Scientist: Which surface of the target does the binder cover?

Colleague: A mostly helical face of a syntaxin 6/10/61 N-terminal domain-containing protein from Malpighiales, where aromatic and aliphatic side chains lie beside charged ones. Structures and outcomes here are computed, with each substitution's effect inferred from a predicted interface rather than measured.

Scientist: The target sequence is MASSFHEWESDPLFSAAEVVQDSSDRMESLFRRVLHQQSLVQSEHPDPRFLSSIEYHKRDLATILGTAKWQLEDFERAANSSIIANKSQTREDVISRHRQFIMAIREHINEVEKGVKGPSMGDSMRNSE

The starting design, a 78-residue minibinder, is MSVKNKKEFFSLEPKEIYKELKEIYEFLKERGRISPEADELLKYLFNSNLSEEEIKEFIKENKLQLKIFLYMYWWFVA

Computed backbone of the complex, before any changes:
Amino acid sequence: MASSFHEWESDPLFSAAEVVQDSSDRMESLFRRVLHQQSLVQSEHPDPRFLSSIEYHKRDLATILGTAKWQLEDFERAANSSIIANKSQTREDVISRHRQFIMAIREHINEVEKGVKGPSMGDSMRNSE
Amino acid sequence: MSVKNKKEFFSLEPKEIYKELKEIYEFLKERGRISPEADELLKYLFNSNLSEEEIKEFIKENKLQLKIFLYMYWWFVA
């Protein structure tokens, strides 16, 4: 059954995309949890356990943000290498699909970064150093 | 199931987008290629008996995640 062979199973670029998708999904799930917990604090339910929990989830979120950025860079290198290796056979629509994916993930990362810092006038998470 | 460019897909009526997403979801789930987060999100859509307006809002709120989901599906139909 020749048509049952899935070309995506043998393509390392597909595996790299799956890894990026997984990190993006986990990032969104954790981001929504942080936003929800922050809203509970603002609803005059200031439990010290909520504050501590928010801080731990923000650290996890920072970790997954870094992971997602690195995985996206790796995917981008793999996609560019694939395009270069098959330049005469790589169609423009395929190139566009990969670029649209990269842009969507980058936009997601940016939104999460903004959302973590957005409500606070003072940035309590100073990790630039 | 015909997954065209992202612009055309999101221009469909909410009920049509719902139908297409369900077909894609079942295809990927059967093959073990759906993340736990995407599985949870889409099961919410399919099991919550949402109105057409609520489906429209779901699509808008999750558009980036849906774009990623559609890209992964594209690998199987390209």

Is complex formation favoured or disfavoured by A38Y?

Colleague: Strongly disfavoured, in the prediction. Ala38, in the binder's third helix, has no consistent target contact. Tyrosine reaches target Gln21, but the binder shifts, making new contacts elsewhere while its Tyr71 loses a hydrogen bond to target His98. The ring may be too bulky for the original fit.

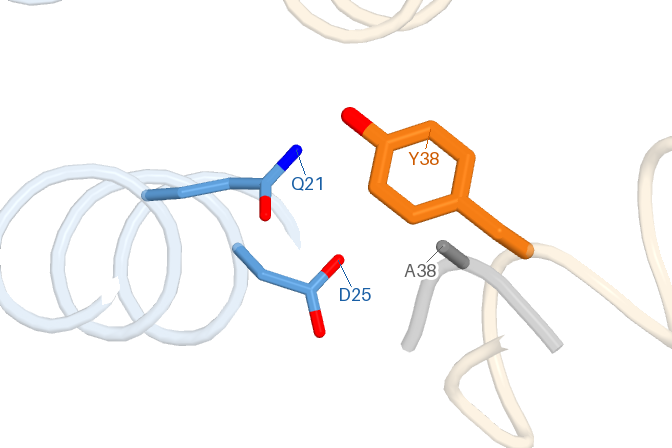
A38Y near target Gln21 and Asp25, with the old side chain gray, the new one orange and target residues blue. The close-ups each come from a single predicted structure, whose polar contacts are dashed; the description keeps to bonds found in a majority of the models.

Scientist: Suppose I say Q65E would impair recognition of the target. True?

Colleague: True, and severely, as modelled. Gln65, in the binder's fourth helix, grazes target Asp25, Glu28 and Arg32. Glutamate leaves no reliable pose, plausibly because it brings negative charge close to two acids.

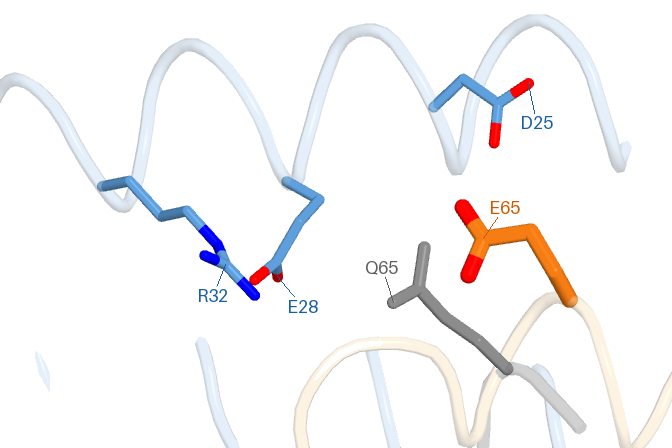
Q65E beside target Asp25, Glu28 and Arg32.

Scientist: Does the N5Q+Y71P variant bind more tightly than the baseline, still our starting design?

Colleague: No, predicted binding is far weaker. The binder's loop residue Asn5 only brushes target Arg97, whereas Tyr71 lies against Arg97, His98 and Phe101. The variant has no dependable pose. Proline could disrupt the fourth helix, though the two effects cannot be separated.

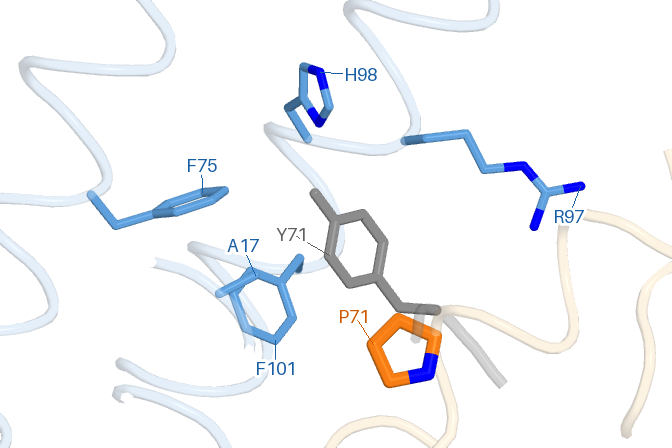
Y71P laid onto the earlier pose, near target Arg97, His98 and Phe101.

Scientist: Does A38L+I59V improve complementarity at the interface?

Colleague: Yes, predicted binding improves, and this becomes the baseline. Leu38 lightly touches target Gln21 and Asp25, while binder position 59, in the fourth helix, makes no lasting target contact either way. Binder Glu61 gains a backbone hydrogen bond to target Arg32. Leucine may fill space that tyrosine overcrowds, but neither substitution can take the credit alone.

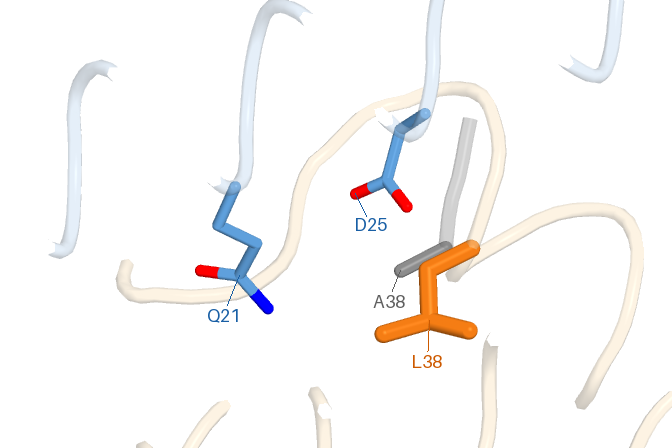
A38L beside target Gln21 and Asp25.

Scientist: Could R33K weaken the interaction?

Colleague: Yes, it likely weakens it greatly. Arg33, in a binder loop, rests on target Trp8 and Phe14 and forms a salt bridge with Glu18. Lysine keeps the bridge and Trp8, and touches Glu9, but loses Phe14. Charge alone seems insufficient; arginine's flat guanidinium group may suit the aromatic neighbours better.

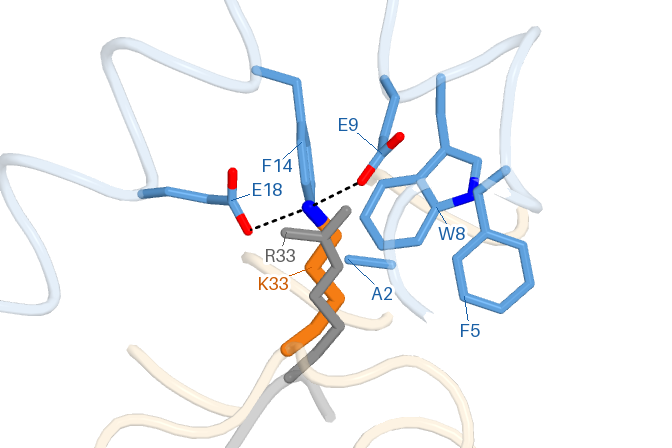
R33K among target Trp8, Glu9, Phe14 and Glu18.

Scientist: Would E37D+I68A favour or disfavour the complex?

Colleague: The prediction disfavours it. In the binder's third helix, Asp37 keeps glutamate's contacts with target Asp25 and Arg26, adding a salt bridge to Arg26 and a hydrogen bond to Ser29. In the fourth, Ile68 touches target Gln21 and Ile105, while alanine reaches only Ile105. Lost packing could outweigh the polar gains, but either substitution might be responsible.

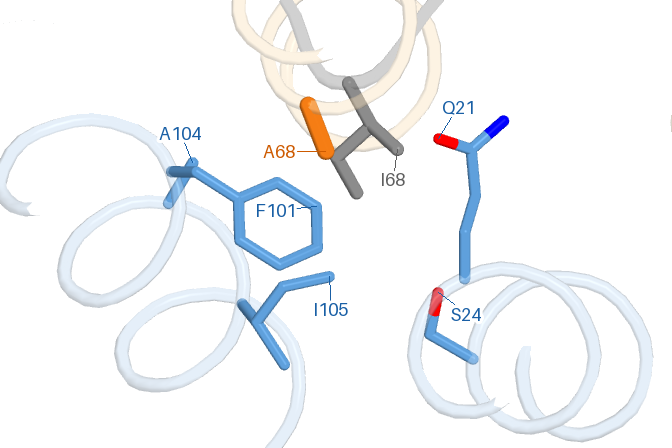
I68A near target Gln21, Phe101 and Ile105.

Scientist: Is it true that Q65R would impair recognition?

Colleague: Yes, recognition is predicted to suffer badly. In this baseline, binder Gln65 lies against target Glu28. Arginine retains that and adds a salt bridge to Asp25. That looks attractive beside two acids, so the contacts do not explain the loss.

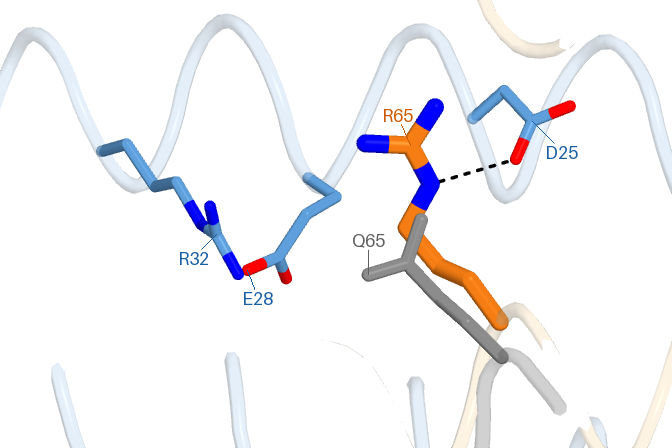
Q65R beside target Asp25, Glu28 and Arg32.

Scientist: Does L38F+M72H bind more tightly than the baseline?

Colleague: No, its computed binding is much weaker. Binder Leu38 skims target Gln21 and Asp25, and Met72, in the fourth helix, nestles against Phe14, Ala17, Glu18 and Gln21. With both replaced, no trustworthy pose emerges. Phenylalanine could crowd its site as tyrosine seems to, and histidine lacks methionine's flexibility, but the blame cannot be divided.

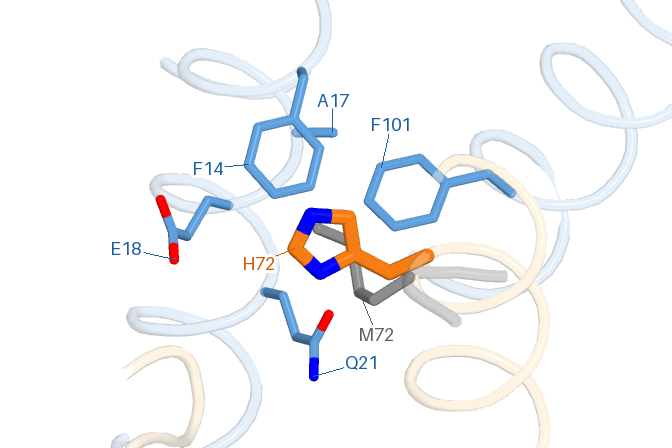
M72H near target Phe14, Ala17, Glu18 and Gln21.

Scientist: Is complementarity any better with Q65H+F76Y?

Colleague: No, modelled binding worsens sharply. Binder His65 keeps target Glu28 and adds a hydrogen bond to Asp25. Near the end of the fourth helix, Phe76 touches target Phe14, and tyrosine reaches Trp8 as well. These added contacts account for neither the decline nor which substitution causes it.

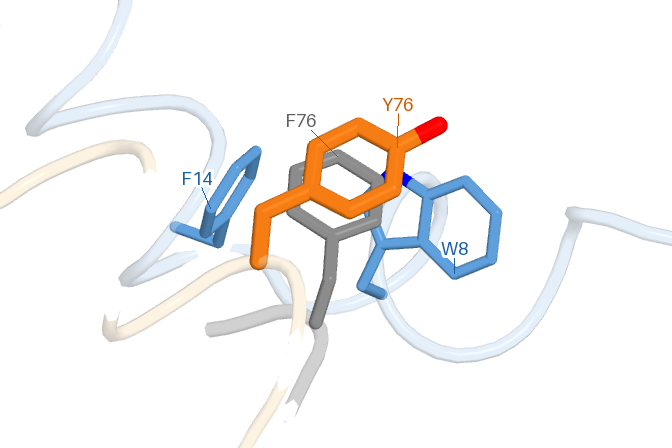
F76Y beside target Trp8 and Phe14.

Scientist: Might R33F weaken the interaction?

Colleague: Yes, it is expected to. Phenylalanine in the binder's loop still meets target Trp8, Phe14 and Glu18, but cannot form the salt bridge. It does less harm than lysine, which suggests that the aromatic packing matters considerably and that arginine is valuable for supplying both packing and charge.

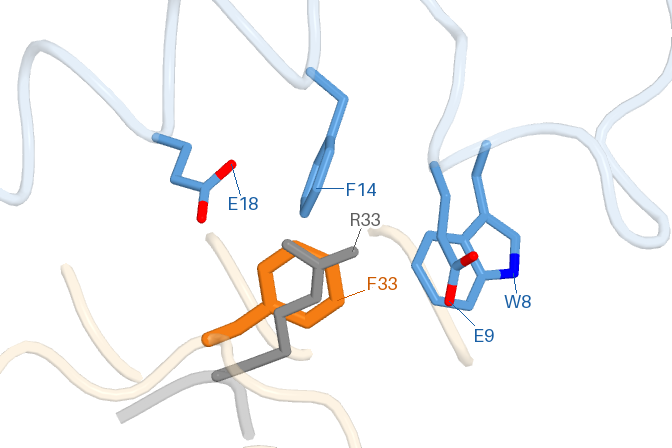
R33F among target Trp8, Phe14 and Glu18.

Scientist: Is complex formation favoured by E37D on its own?

Colleague: It is predicted to be heavily disfavoured. Binder Glu37 touches target Asp25 and Arg26, while the shorter aspartate keeps only Asp25, perhaps leaving acid against acid without compensation. The salt bridge and hydrogen bond seen alongside I68A are absent, and that pair fares less badly, so the effects do not simply add up.

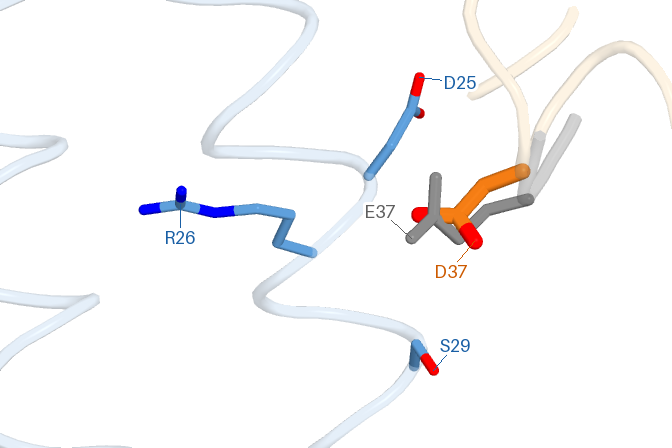
E37D near target Asp25, Arg26 and Ser29.

Scientist: My next statement is that Q65G would impair recognition. True?

Colleague: True, the predicted impairment is large. Glycine removes the binder side chain that meets target Glu28, and the pose becomes uncertain. It also tends to destabilise helices, which may contribute here.

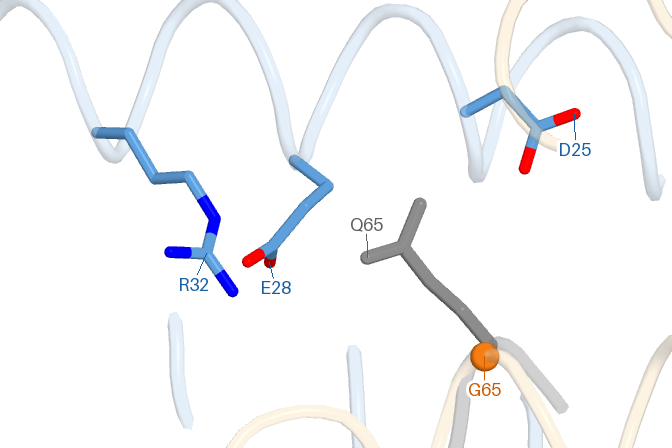
Q65G near target Asp25, Glu28 and Arg32.

Scientist: Does the E37A variant bind more tightly than the baseline?

Colleague: No, binding is predicted to be weaker. Binder Ala37 keeps target Asp25 but loses Arg26, as aspartate alone does. Reaching Arg26 appears useful, and alanine's smaller penalty may reflect its lack of charge beside Asp25.

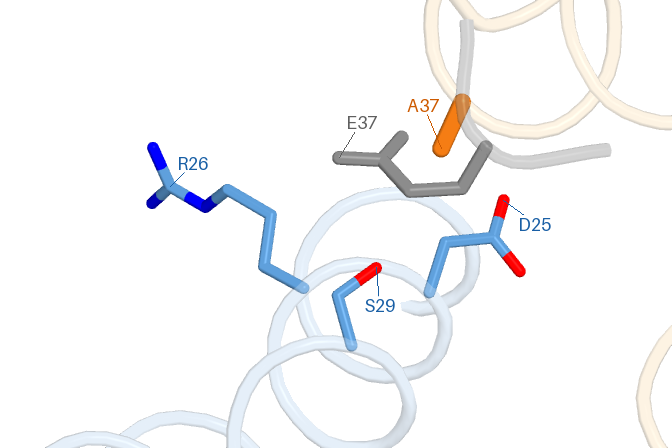
E37A near target Asp25, Arg26 and Ser29.

Scientist: Does F76I improve complementarity?

Colleague: Yes, computed binding improves, and F76I joins the baseline. Where phenylalanine touches only target Phe14, isoleucine also meets Trp8, and neighbouring binder Trp75 gains target Ala17. A compact, branched side chain may fit these rings better. However, the same contacts appear with Q65H+F76Y, so they cannot be the whole explanation.

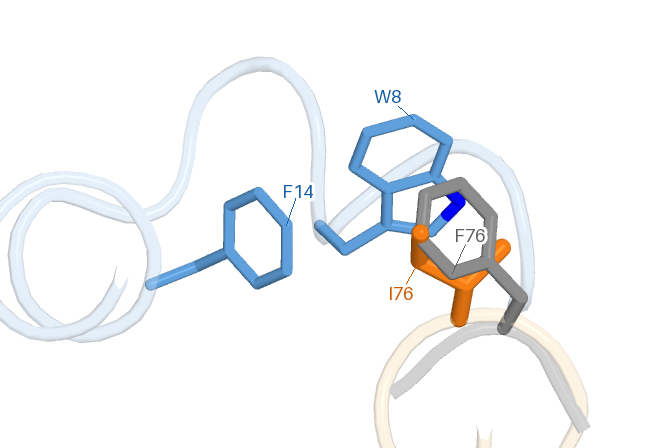
F76I beside target Trp8 and Phe14.

Scientist: Could L64W+Y71L weaken the interaction?

Colleague: Yes, the prediction is a steep loss. Leu64, in the binder's fourth helix, touches target Ala104, Glu107 and His108; tryptophan keeps these and adds a hydrogen bond to Glu111. Leu71 gives up target Arg97 and His98, keeps Phe101 and gains Gln100. Elsewhere, binder Ser35 loses its hydrogen bond to target Asp25, and binder Glu37 leaves Asp25 and Arg26. Local gains seem to cost contacts across the interface, though this pair alone cannot show which substitution is responsible.

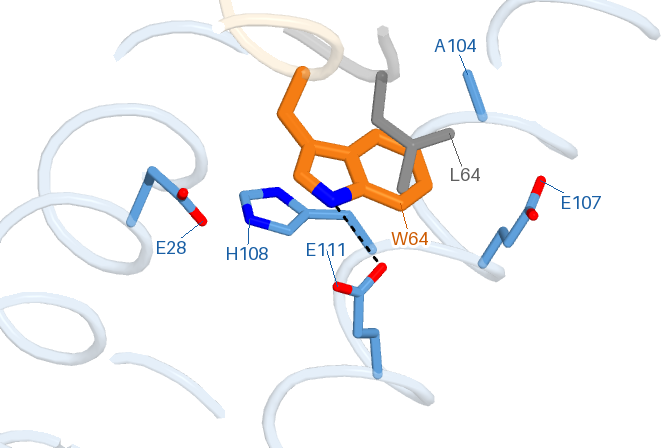
L64W near target Ala104, Glu107, His108 and Glu111.

Scientist: Does M72K favour or disfavour complex formation?

Colleague: It disfavours it, as modelled. Binder Lys72 keeps target Phe14, Glu18 and Gln21 and forms a salt bridge with Glu18, but loses Ala17. The bridge probably fails to repay the cost of placing a charge in a partly hydrophobic site.

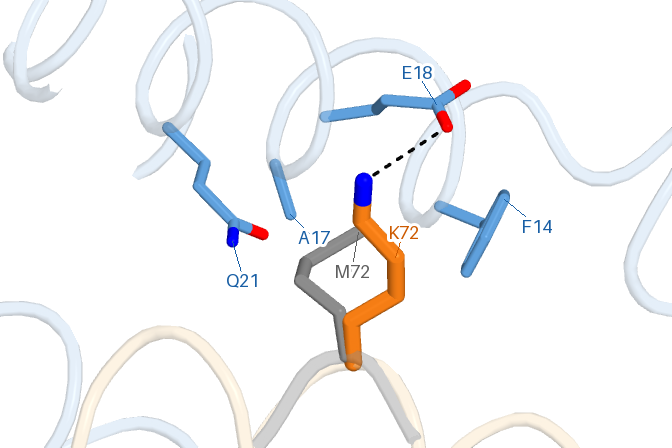
M72K among target Phe14, Ala17, Glu18 and Gln21.

Scientist: Would it be true to say Y71L alone impairs recognition?

Colleague: Not true; predicted recognition improves, and the substitution is kept. Leucine again trades target Arg97 and His98, hydrogen bond included, for Gln100 while retaining Phe101. Binder Ile68 now reaches target Ala104, Met72 reaches Phe101 and Trp75 reaches Arg97, although binder Leu64 and Trp74 lose some contacts. The smaller side chain may let the helix settle more closely. This also points to Trp64 as the liability in L64W+Y71L.

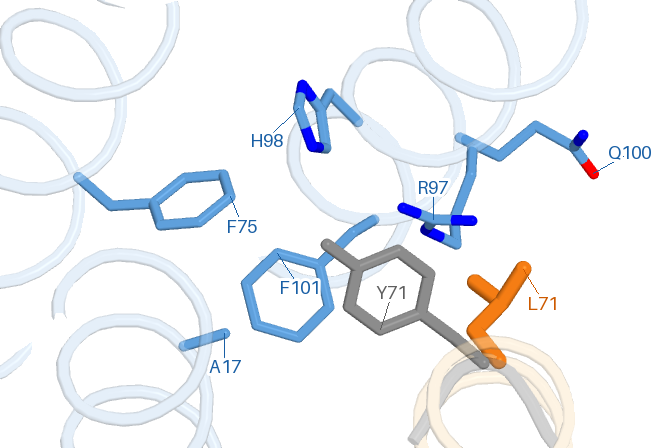
Y71L near target Arg97, His98, Gln100 and Phe101.

Scientist: Which design is best overall?

Colleague: The one carrying A38L+I59V+Y71L+F76I. It is predicted to bind far better than the starting design, with a confidently modelled interface.

Its sequence is MSVKNKKEFFSLEPKEIYKELKEIYEFLKERGRISPELDELLKYLFNSNLSEEEIKEFVKENKLQLKIFLLMYWWIVA

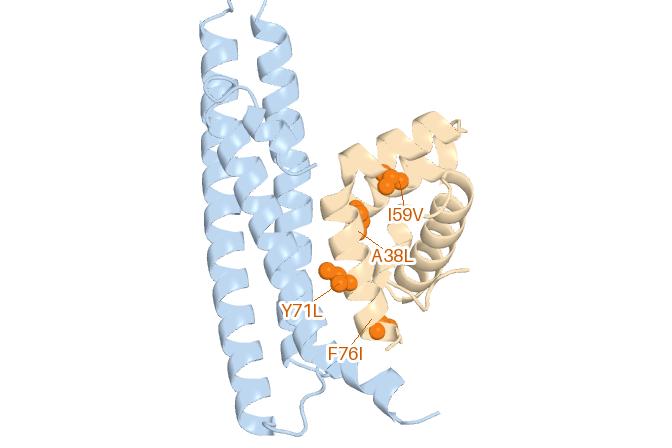
The final complex, with the target pale blue, the binder pale orange and side chains that differ from the start as orange spheres.

Scientist: What does this target want from a binder?

Colleague: The predictions favour a hydrophobic face along the binder's fourth helix. Leu64 lies by target Glu107 and His108, Ile68 by Ala104 and Ile105, and Leu71 by Gln100 and Phe101. Flexible Met72 spans target Phe14 to Phe101, and Ile76 meets Trp8 and Phe14. Binder Trp75, never varied, lies among target Leu13, Phe14, Ala17, Phe75, Arg97 and His98.

Around that face, they favour particular polar side chains on the binder: arginine at 33 for target Trp8 and Glu18, glutamate at 37 to reach Arg26, and neutral glutamine at 65 beside Asp25 and Glu28. Binder Ser35 and Asn62, also never varied, supply hydrogen bonds to target Asp25 and Arg32. Leucine suits binder position 38, at least together with Val59.

They argue against large rings at binder positions 38 and 64, lysine at 33 or 72, shorter side chains at 37, charge at 65, and probably glycine or proline within the fourth helix. On this surface, a new salt bridge or hydrogen bond often accompanies weaker predicted binding, so each needs judging by how the whole interface fits.